Scientist: The target is a DUF4440 domain-containing protein from Burkholderiaceae, with this sequence: MTTEPALQQLAAELEARRWNLILQGDAQTLSTLLSDDLLFVHSSGLSDSKQSYLSSIEAGAAVYHSADREIASVVPLGDAAFFVTGTVRMAVTLRGTPRTLHSVFTVVWRREEDTWRLALHQTTALPA

The starting nanobody, numbered sequentially along its chain, is: EVQLVESGGGLVQAGGSLRLSCVASGIILRLSRNAWYRQPPGNERDWVATIKGEKLFYADSVKGRFTVSRDNAKNTLYLQMNSLEPEDTATYYCWDVDKRIWGQGTLVTVSS

Structure prediction before any mutation:
Amino acid sequence: MTTEPALQQLAAELEARRWNLILQGDAQTLSTLLSDDLLFVHSSGLSDSKQSYLSSIEAGAAVYHSADREIASVVPLGDAAFFVTGTVRMAVTLRGTPRTLHSVFTVVWRREEDTWRLALHQTTALPA
Amino acid sequence: EVQLVESGGGLVQAGGSLRLSCVASGIILRLSRNAWYRQPPGNERDWVATIKGEKLFYADSVKGRFTVSRDNAKNTLYLQMNSLEPEDTATYYCWDVDKRIWGQGTLVTVSS
């Protein structure tokens, strides 16, 4: 599916910034990219709100070490939202246990006033 | 060489208190996030508490009973554990979140 180049560039920039902040563990700055009604669904099926997701990163209960990702598609949802699909391979430490996760992801970005914010994140595990 | 060394574990009766220490060498604890984890017998390691600068974070199961603190002059992390319950029985580990270094652990056994 072909998408307007400006939207593809915007999606790539937002996703890169989001992941850079996750990898740095910068929960305070990351908060500015998240919608207040964010739903974050992990490939385990565990769901986080904005607050619980940010708290786990800030406290170090979840530590992200690397994330190799490929964007597959960027699809507009009217004028004020779009979704991004792709794959991600992550090295993480969850509750003190190192893990490698490989997943398909779908995220929704929504414009809130003059700012783009992440509204939904969901991953589905791929075979190891 | 970077090391984290826990101490202060032991046997304690339910309702009692215990203070764990974690002495760091080769890193400066104040400059990173410092955490306590515990591993109950036969179970996975669980997060207990984190100190980041002046911010304190606690697992729900220990809120109000445990206090994490740090003595910067001694480069030592503490876990004050009050109102201990048998479910608190575990090996307690010091973890430097940012350098990703574990201590070797100290065993806490809470008897009923």
């Amino acid at each position: 599916m072909t998408t307007e180049p400006a939207l593809q560039q915007l999606a790539a920039e937002l996703e890169a910034r989001r992941w850079n902040l996750i990898l740095q563990g910068d929960a305070q700055t990351l908060s500015t990219l998240l919608s207040d009604d964010l739903l974050f669904v992990h490939s385990s099926g565990l769901s986080d709100s904005k607050q619980s997701y940010l708290s786990s990163i800030e406290a170090g209960a979840a530590v992200y070490h690397s994330a190799d990702r490929e964007i597959a598609s960027v699809v507009p949802l009217g004028d004020a939202a779009f979704f991004v699909t792709g794959t991600v391979r992550m090295a993480v430490t969850l509750r003190g246990t190192p893990r490698t996760l490989h997943s398909v992801f779908t995220v929704v970005w929504r414009r809130e006033e003059d700012t783009w914010r992440l509204a939904l994140h969901q991953t589905t595990a791929l075979p190891a | 060489e970077v090391q984290l060394v826990e101490s202060g574990g032991g046997l304690v009766q339910a309702g009692g208190s215990l203070r764990l220490s974690c002495v760091a060498s080769g890193i400066i604890l104040r400059l990173s996030r410092n955490a306590w984890y515990r591993q109950p017998p036969g179970n996975e390691r669980d997060w207990v508490a984190t100190i980041k600068g002046e911010k304190l974070f606690y697992a729900d199961s220990v809120k109000g009973r445990f206090t994490v603190s740090r003595d910067n002059a001694k480069n030592t992390l503490y876990l004050q554990m009050n109102s201990l319950e048998p479910e608190d029985t575990a090996t307690y580990y010091c973890w430097d979140v940012d350098k990703r270094i574990w201590g070797q652990g100290t065993l806490v056994t809470v008897s009923s």

Colleague: All structures and binding changes here are computed predictions, not measurements.

Scientist: How would T50I change the binder's engagement with the target?

Colleague: It is predicted to weaken engagement sharply. The binder's T50, in CDR2, rests against target A59 and hydrogen-bonds to its backbone. With isoleucine, the binder cannot be placed reliably, perhaps because the larger side chain has no hydroxyl to offer that backbone. The starting design remains the running best.

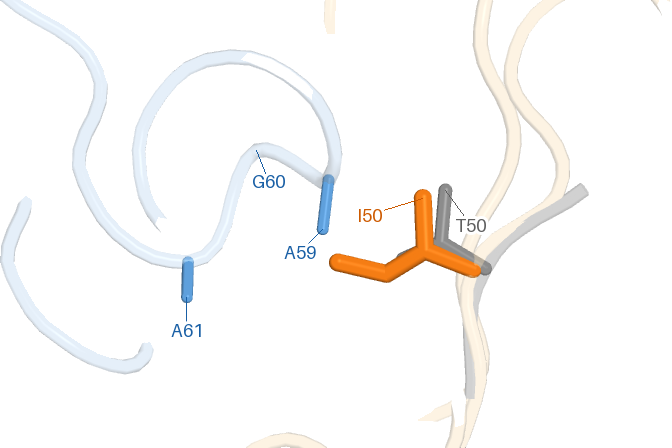
T50I is laid onto the earlier pose, with the old side chain gray, the new one orange, and target A59, G60 and A61 blue. Throughout, dashed lines are the polar contacts of just the one model drawn; a bond that most other predictions lack is treated as absent in the text.

Scientist: Would you keep the W95N variant or drop it?

Colleague: Keep it as the running best; predicted binding improves. The binder's W95, in CDR3, only grazes target T93, and asparagine makes no lasting contact. Elsewhere, binder R45 gains a hydrogen bond to the backbone of target G96, while binder V97 loses its packing against target G60. Removing the bulky ring may let the binder settle differently.

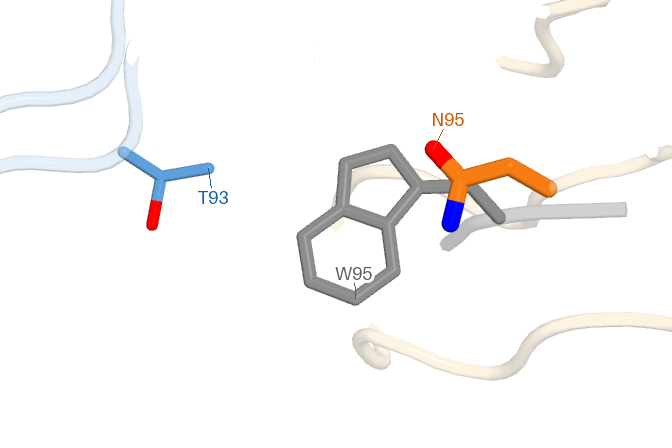
W95N is shown with target T93.

Scientist: Is the variant with T50R and F57Y predicted to improve on the running best?

Colleague: No, it is a large step backward. Binder T50 holds target A59, and binder F57, also in CDR2, lies against target E58 and A59. With both replaced, no dependable binding arrangement emerges. A long arginine may crowd the site, but this variant cannot separate the two mutations.

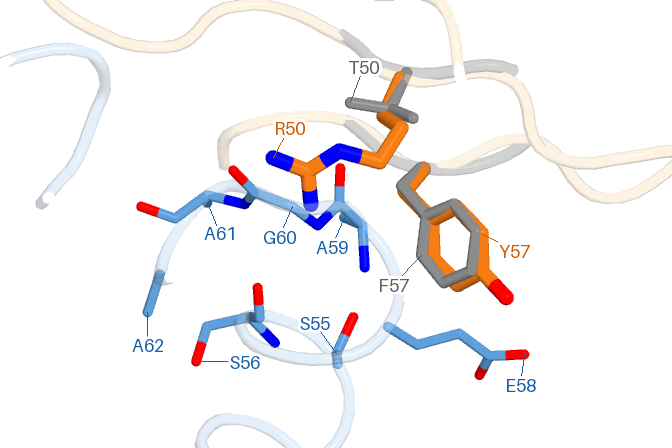
T50R and F57Y are overlaid on the earlier pose beside target S55, S56 and E58 through A62.

Scientist: Estimate whether F57L with N95W improves, impairs or maintains binding.

Colleague: It likely impairs binding severely, and the binder's placement becomes uncertain. Leucine replaces the ring lying against target E58 and A59, while N95W undoes the earlier gain. Since the starting design docks with W95 present, the leucine probably contributes to the damage.

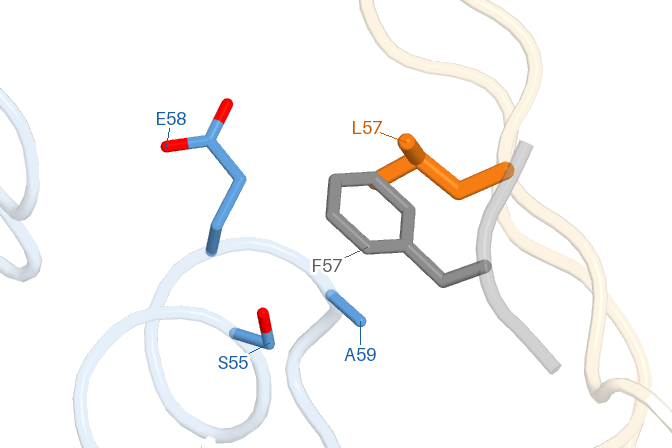
F57L appears with target S55, E58 and A59.

Scientist: How would R33N with R100H change engagement?

Colleague: Predicted engagement is much weaker. Binder R33, in CDR1, hydrogen-bonds to the backbone of target I57 and E58, and binder R100, in CDR3, packs against and hydrogen-bonds to target H65. The variant has no convincing docked position. The shorter side chains may fail to reach those partners, though neither mutation can be blamed alone.

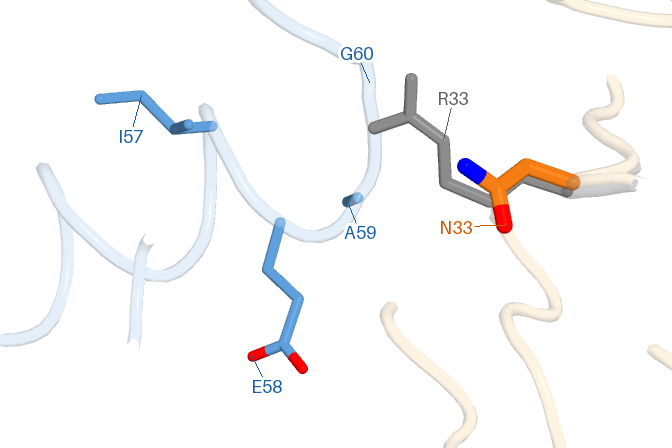
R33N is superimposed on the earlier pose near target I57 through G60.

Scientist: Would you keep or drop K52R?

Colleague: Drop it; predicted binding suffers badly. Binder K52, in CDR2, lies against target E58 and forms a salt bridge with it. Arginine preserves the charge, yet leaves the binder without a reliable position. Its broad, flat tip may fit less well than lysine's compact amine.

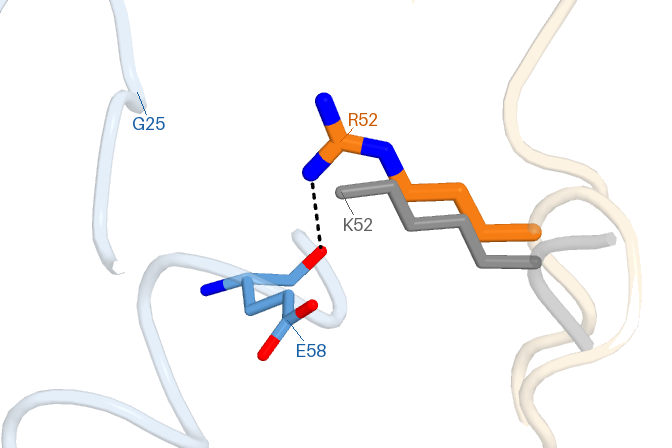
K52R is shown with target G25 and E58.

Scientist: Is R30G expected to be an improvement on the running best?

Colleague: No, it is roughly equal. Neither arginine nor glycine at this CDR1 position touches the target consistently, which probably explains the indifference. The binder keeps R30.

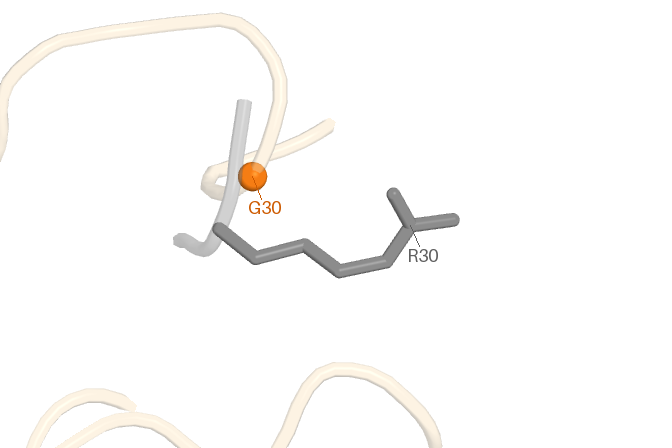
R30G is shown with no target residue near enough to draw.

Scientist: Does R100L improve, impair or maintain binding?

Colleague: It likely impairs binding. Leucine cannot make arginine's hydrogen bond to target H65 and only brushes that residue. Binder R45 also loses its bond to the backbone of target G96, so it is unclear which loss matters.

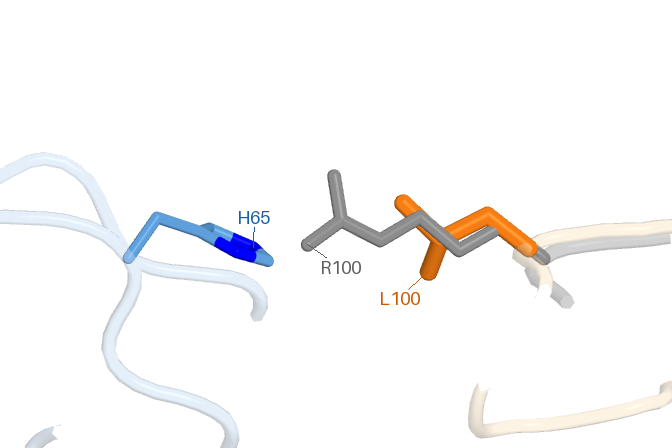
R100L appears beside target H65.

Scientist: What would K52Y do to engagement?

Colleague: It is predicted to weaken it greatly. Neutral tyrosine gives up the salt bridge to target E58 and scarcely reaches it, and the bond from binder R45 to target G96 disappears too. Together with K52R, this suggests the position needs both lysine's charge and its shape.

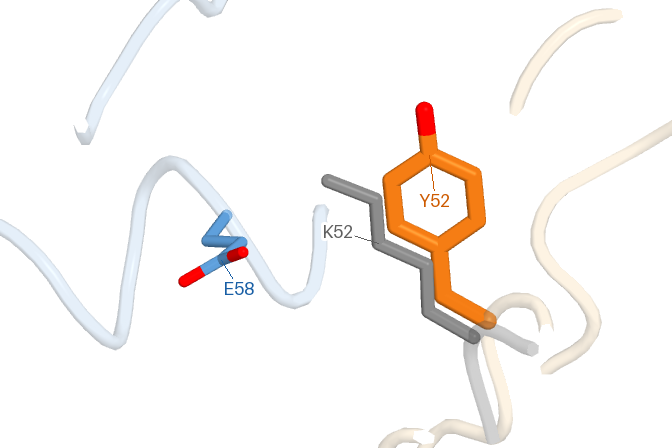
K52Y is drawn with target E58.

Scientist: Is F57T one to keep or drop?

Colleague: Drop it; modelled binding suffers heavily, and no trustworthy complex forms. Small, polar threonine probably cannot replace the broad surface that phenylalanine lays against target E58 and A59.

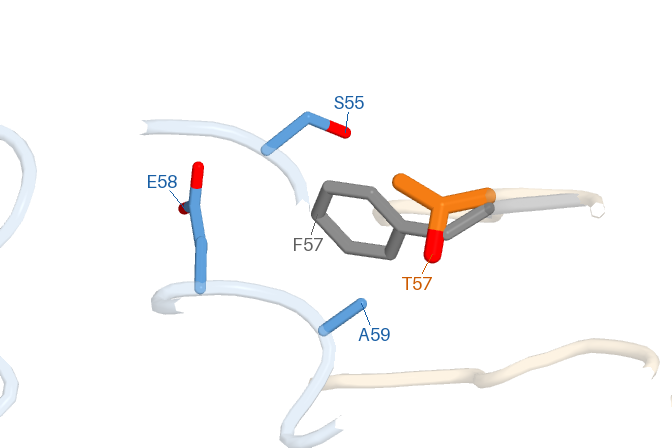
F57T is laid onto the earlier pose by target S55, E58 and A59.

Scientist: Is F57M predicted to beat the running best?

Colleague: No, it is a step backward. Methionine still lies against target E58 and A59, but binder K52 loses its packing against E58. A flexible hydrophobic chain seems only a partial substitute for the rigid ring.

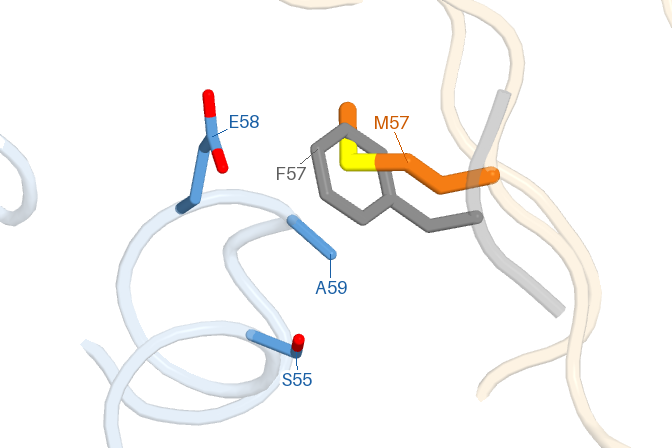
F57M is shown with target S55, E58 and A59.

Scientist: Estimate the effect of T50I now that the binder carries N95.

Colleague: It likely impairs binding severely again. Threonine's hydrogen bond and packing at target A59 give way to an uncertain placement. The same result in both backgrounds points to a local need for threonine.

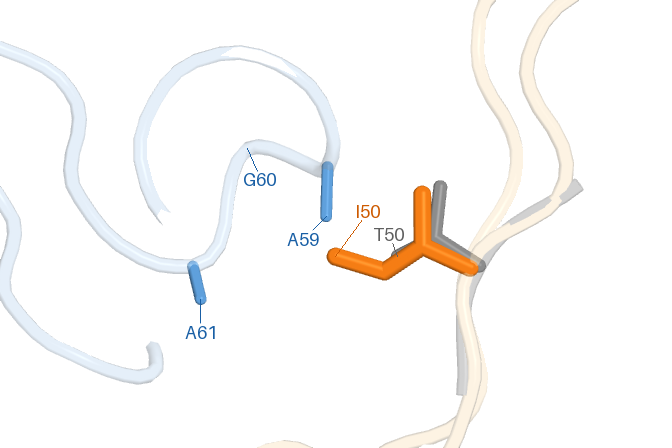
T50I is overlaid on the earlier pose near target A59, G60 and A61.

Scientist: How would F57Y alone change engagement?

Colleague: It weakens predicted engagement. Tyrosine keeps the packing against target E58 and A59, but binder K55 loses its salt bridge to E58, and binder R45 its bond to target G96. The added hydroxyl may shift the fit enough to disturb both. The drop is smaller than with T50R included, suggesting that arginine does harm of its own.

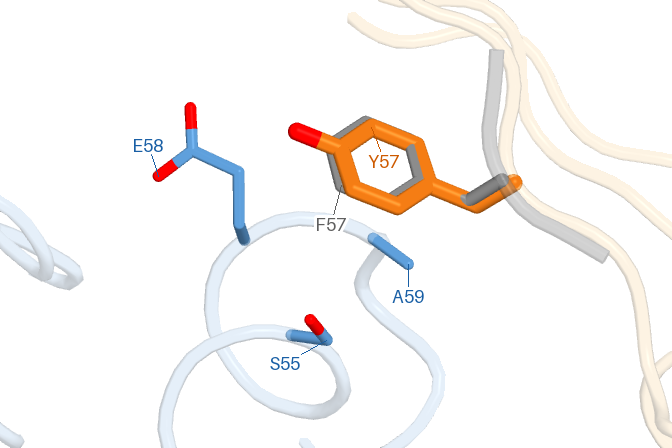
F57Y appears with target S55, E58 and A59.

Scientist: Would you keep the T50Q variant?

Colleague: Drop it; expected binding falls steeply, with no reliable docking. Glutamine can form hydrogen bonds, so polarity alone seems insufficient. Isoleucine, arginine and glutamine are all larger than threonine, which suggests there is little room beside target A59.

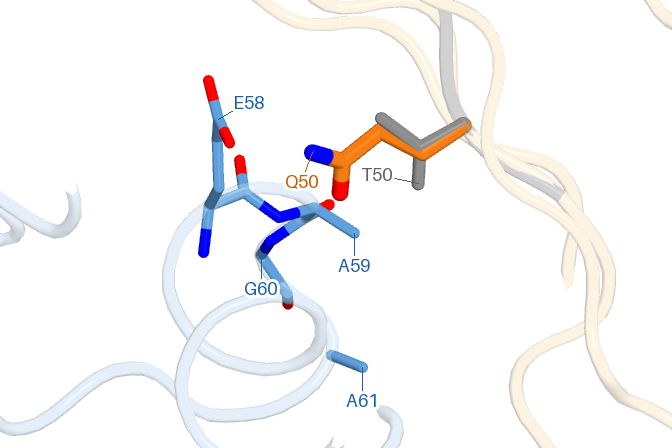
T50Q is superimposed on the earlier pose by target E58 through A61.

Scientist: Is mutating the binder with A59D and V97I predicted to be an improvement?

Colleague: Yes, and both mutations join the running best. The binder's own A59, in CDR2, has no stable contact, whereas aspartate forms a salt bridge with target R95. In CDR3, binder V97 only skims target G60 and V63, while the longer isoleucine packs against G60, where the lack of a side chain allows a close approach. Either mutation, or both, could supply the gain.

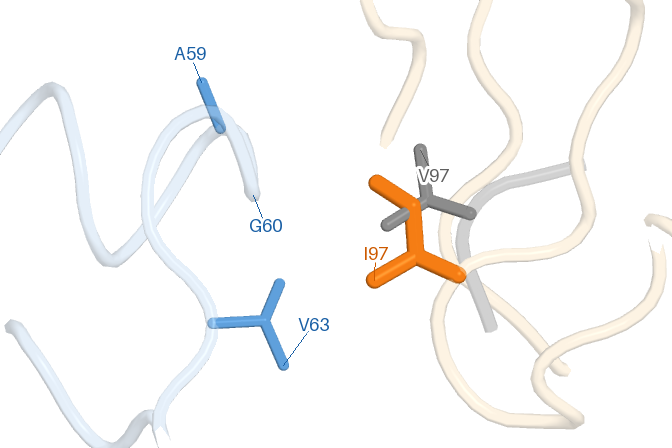
V97I is shown with target A59, G60 and V63.

Scientist: Estimate whether R100P improves, impairs or maintains binding.

Colleague: It likely improves binding and is carried forward. Proline gives up arginine's hydrogen bond and packing with target H65, and binder Y37 loses its bond to the backbone of target G60, so these contact changes do not explain the gain. Since leucine here fares worse than arginine, the benefit might come from proline restricting the shape of CDR3.

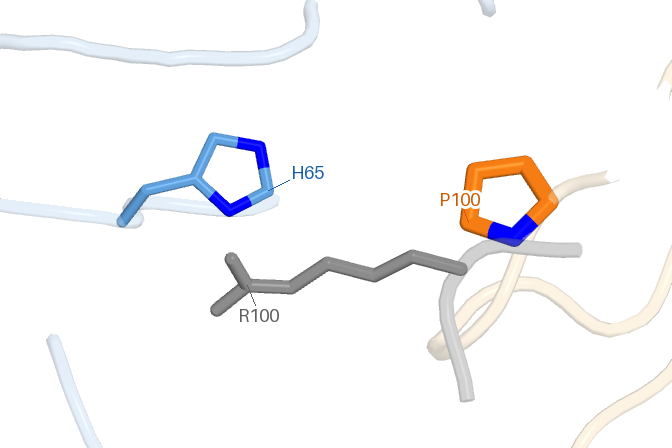
R100P is drawn with target H65.

Scientist: Which design is best overall?

Colleague: The one carrying W95N, A59D, V97I and R100P, which has a confidently modelled interface and is predicted to bind far better than the start: EVQLVESGGGLVQAGGSLRLSCVASGIILRLSRNAWYRQPPGNERDWVATIKGEKLFYDDSVKGRFTVSRDNAKNTLYLQMNSLEPEDTATYYCNDIDKPIWGQGTLVTVSS

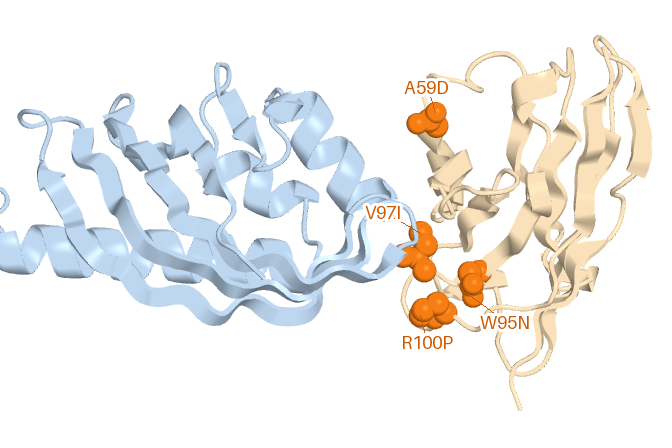
The final complex shows the target in pale blue and the binder in pale orange, with mutated side chains as orange spheres.

Scientist: What does this target want from a binder?

Colleague: The predictions favor a close fit around the target's helical residues I57 to A59. On the binder, that means lysines at 52 and 55 to pair with target E58, phenylalanine at 57 to cover E58 and A59, and R33 and a small T50 to hydrogen-bond to the backbone.

At the target's loops, they favor acidic and hydrophobic partners. Binder D46 and D59 pair with target R95, and binder E44 with target R99. The aromatic framework residues Y37 and W47 lie against target R95, with W47 also hydrogen-bonding to it through the backbone, and binder I97 meets target G60.

They also favor N95 and P100 in the binder's CDR3, although neither holds a steady contact. They argue against larger side chains at binder position 50 and against replacing K52 or F57, even with close relatives such as arginine and tyrosine.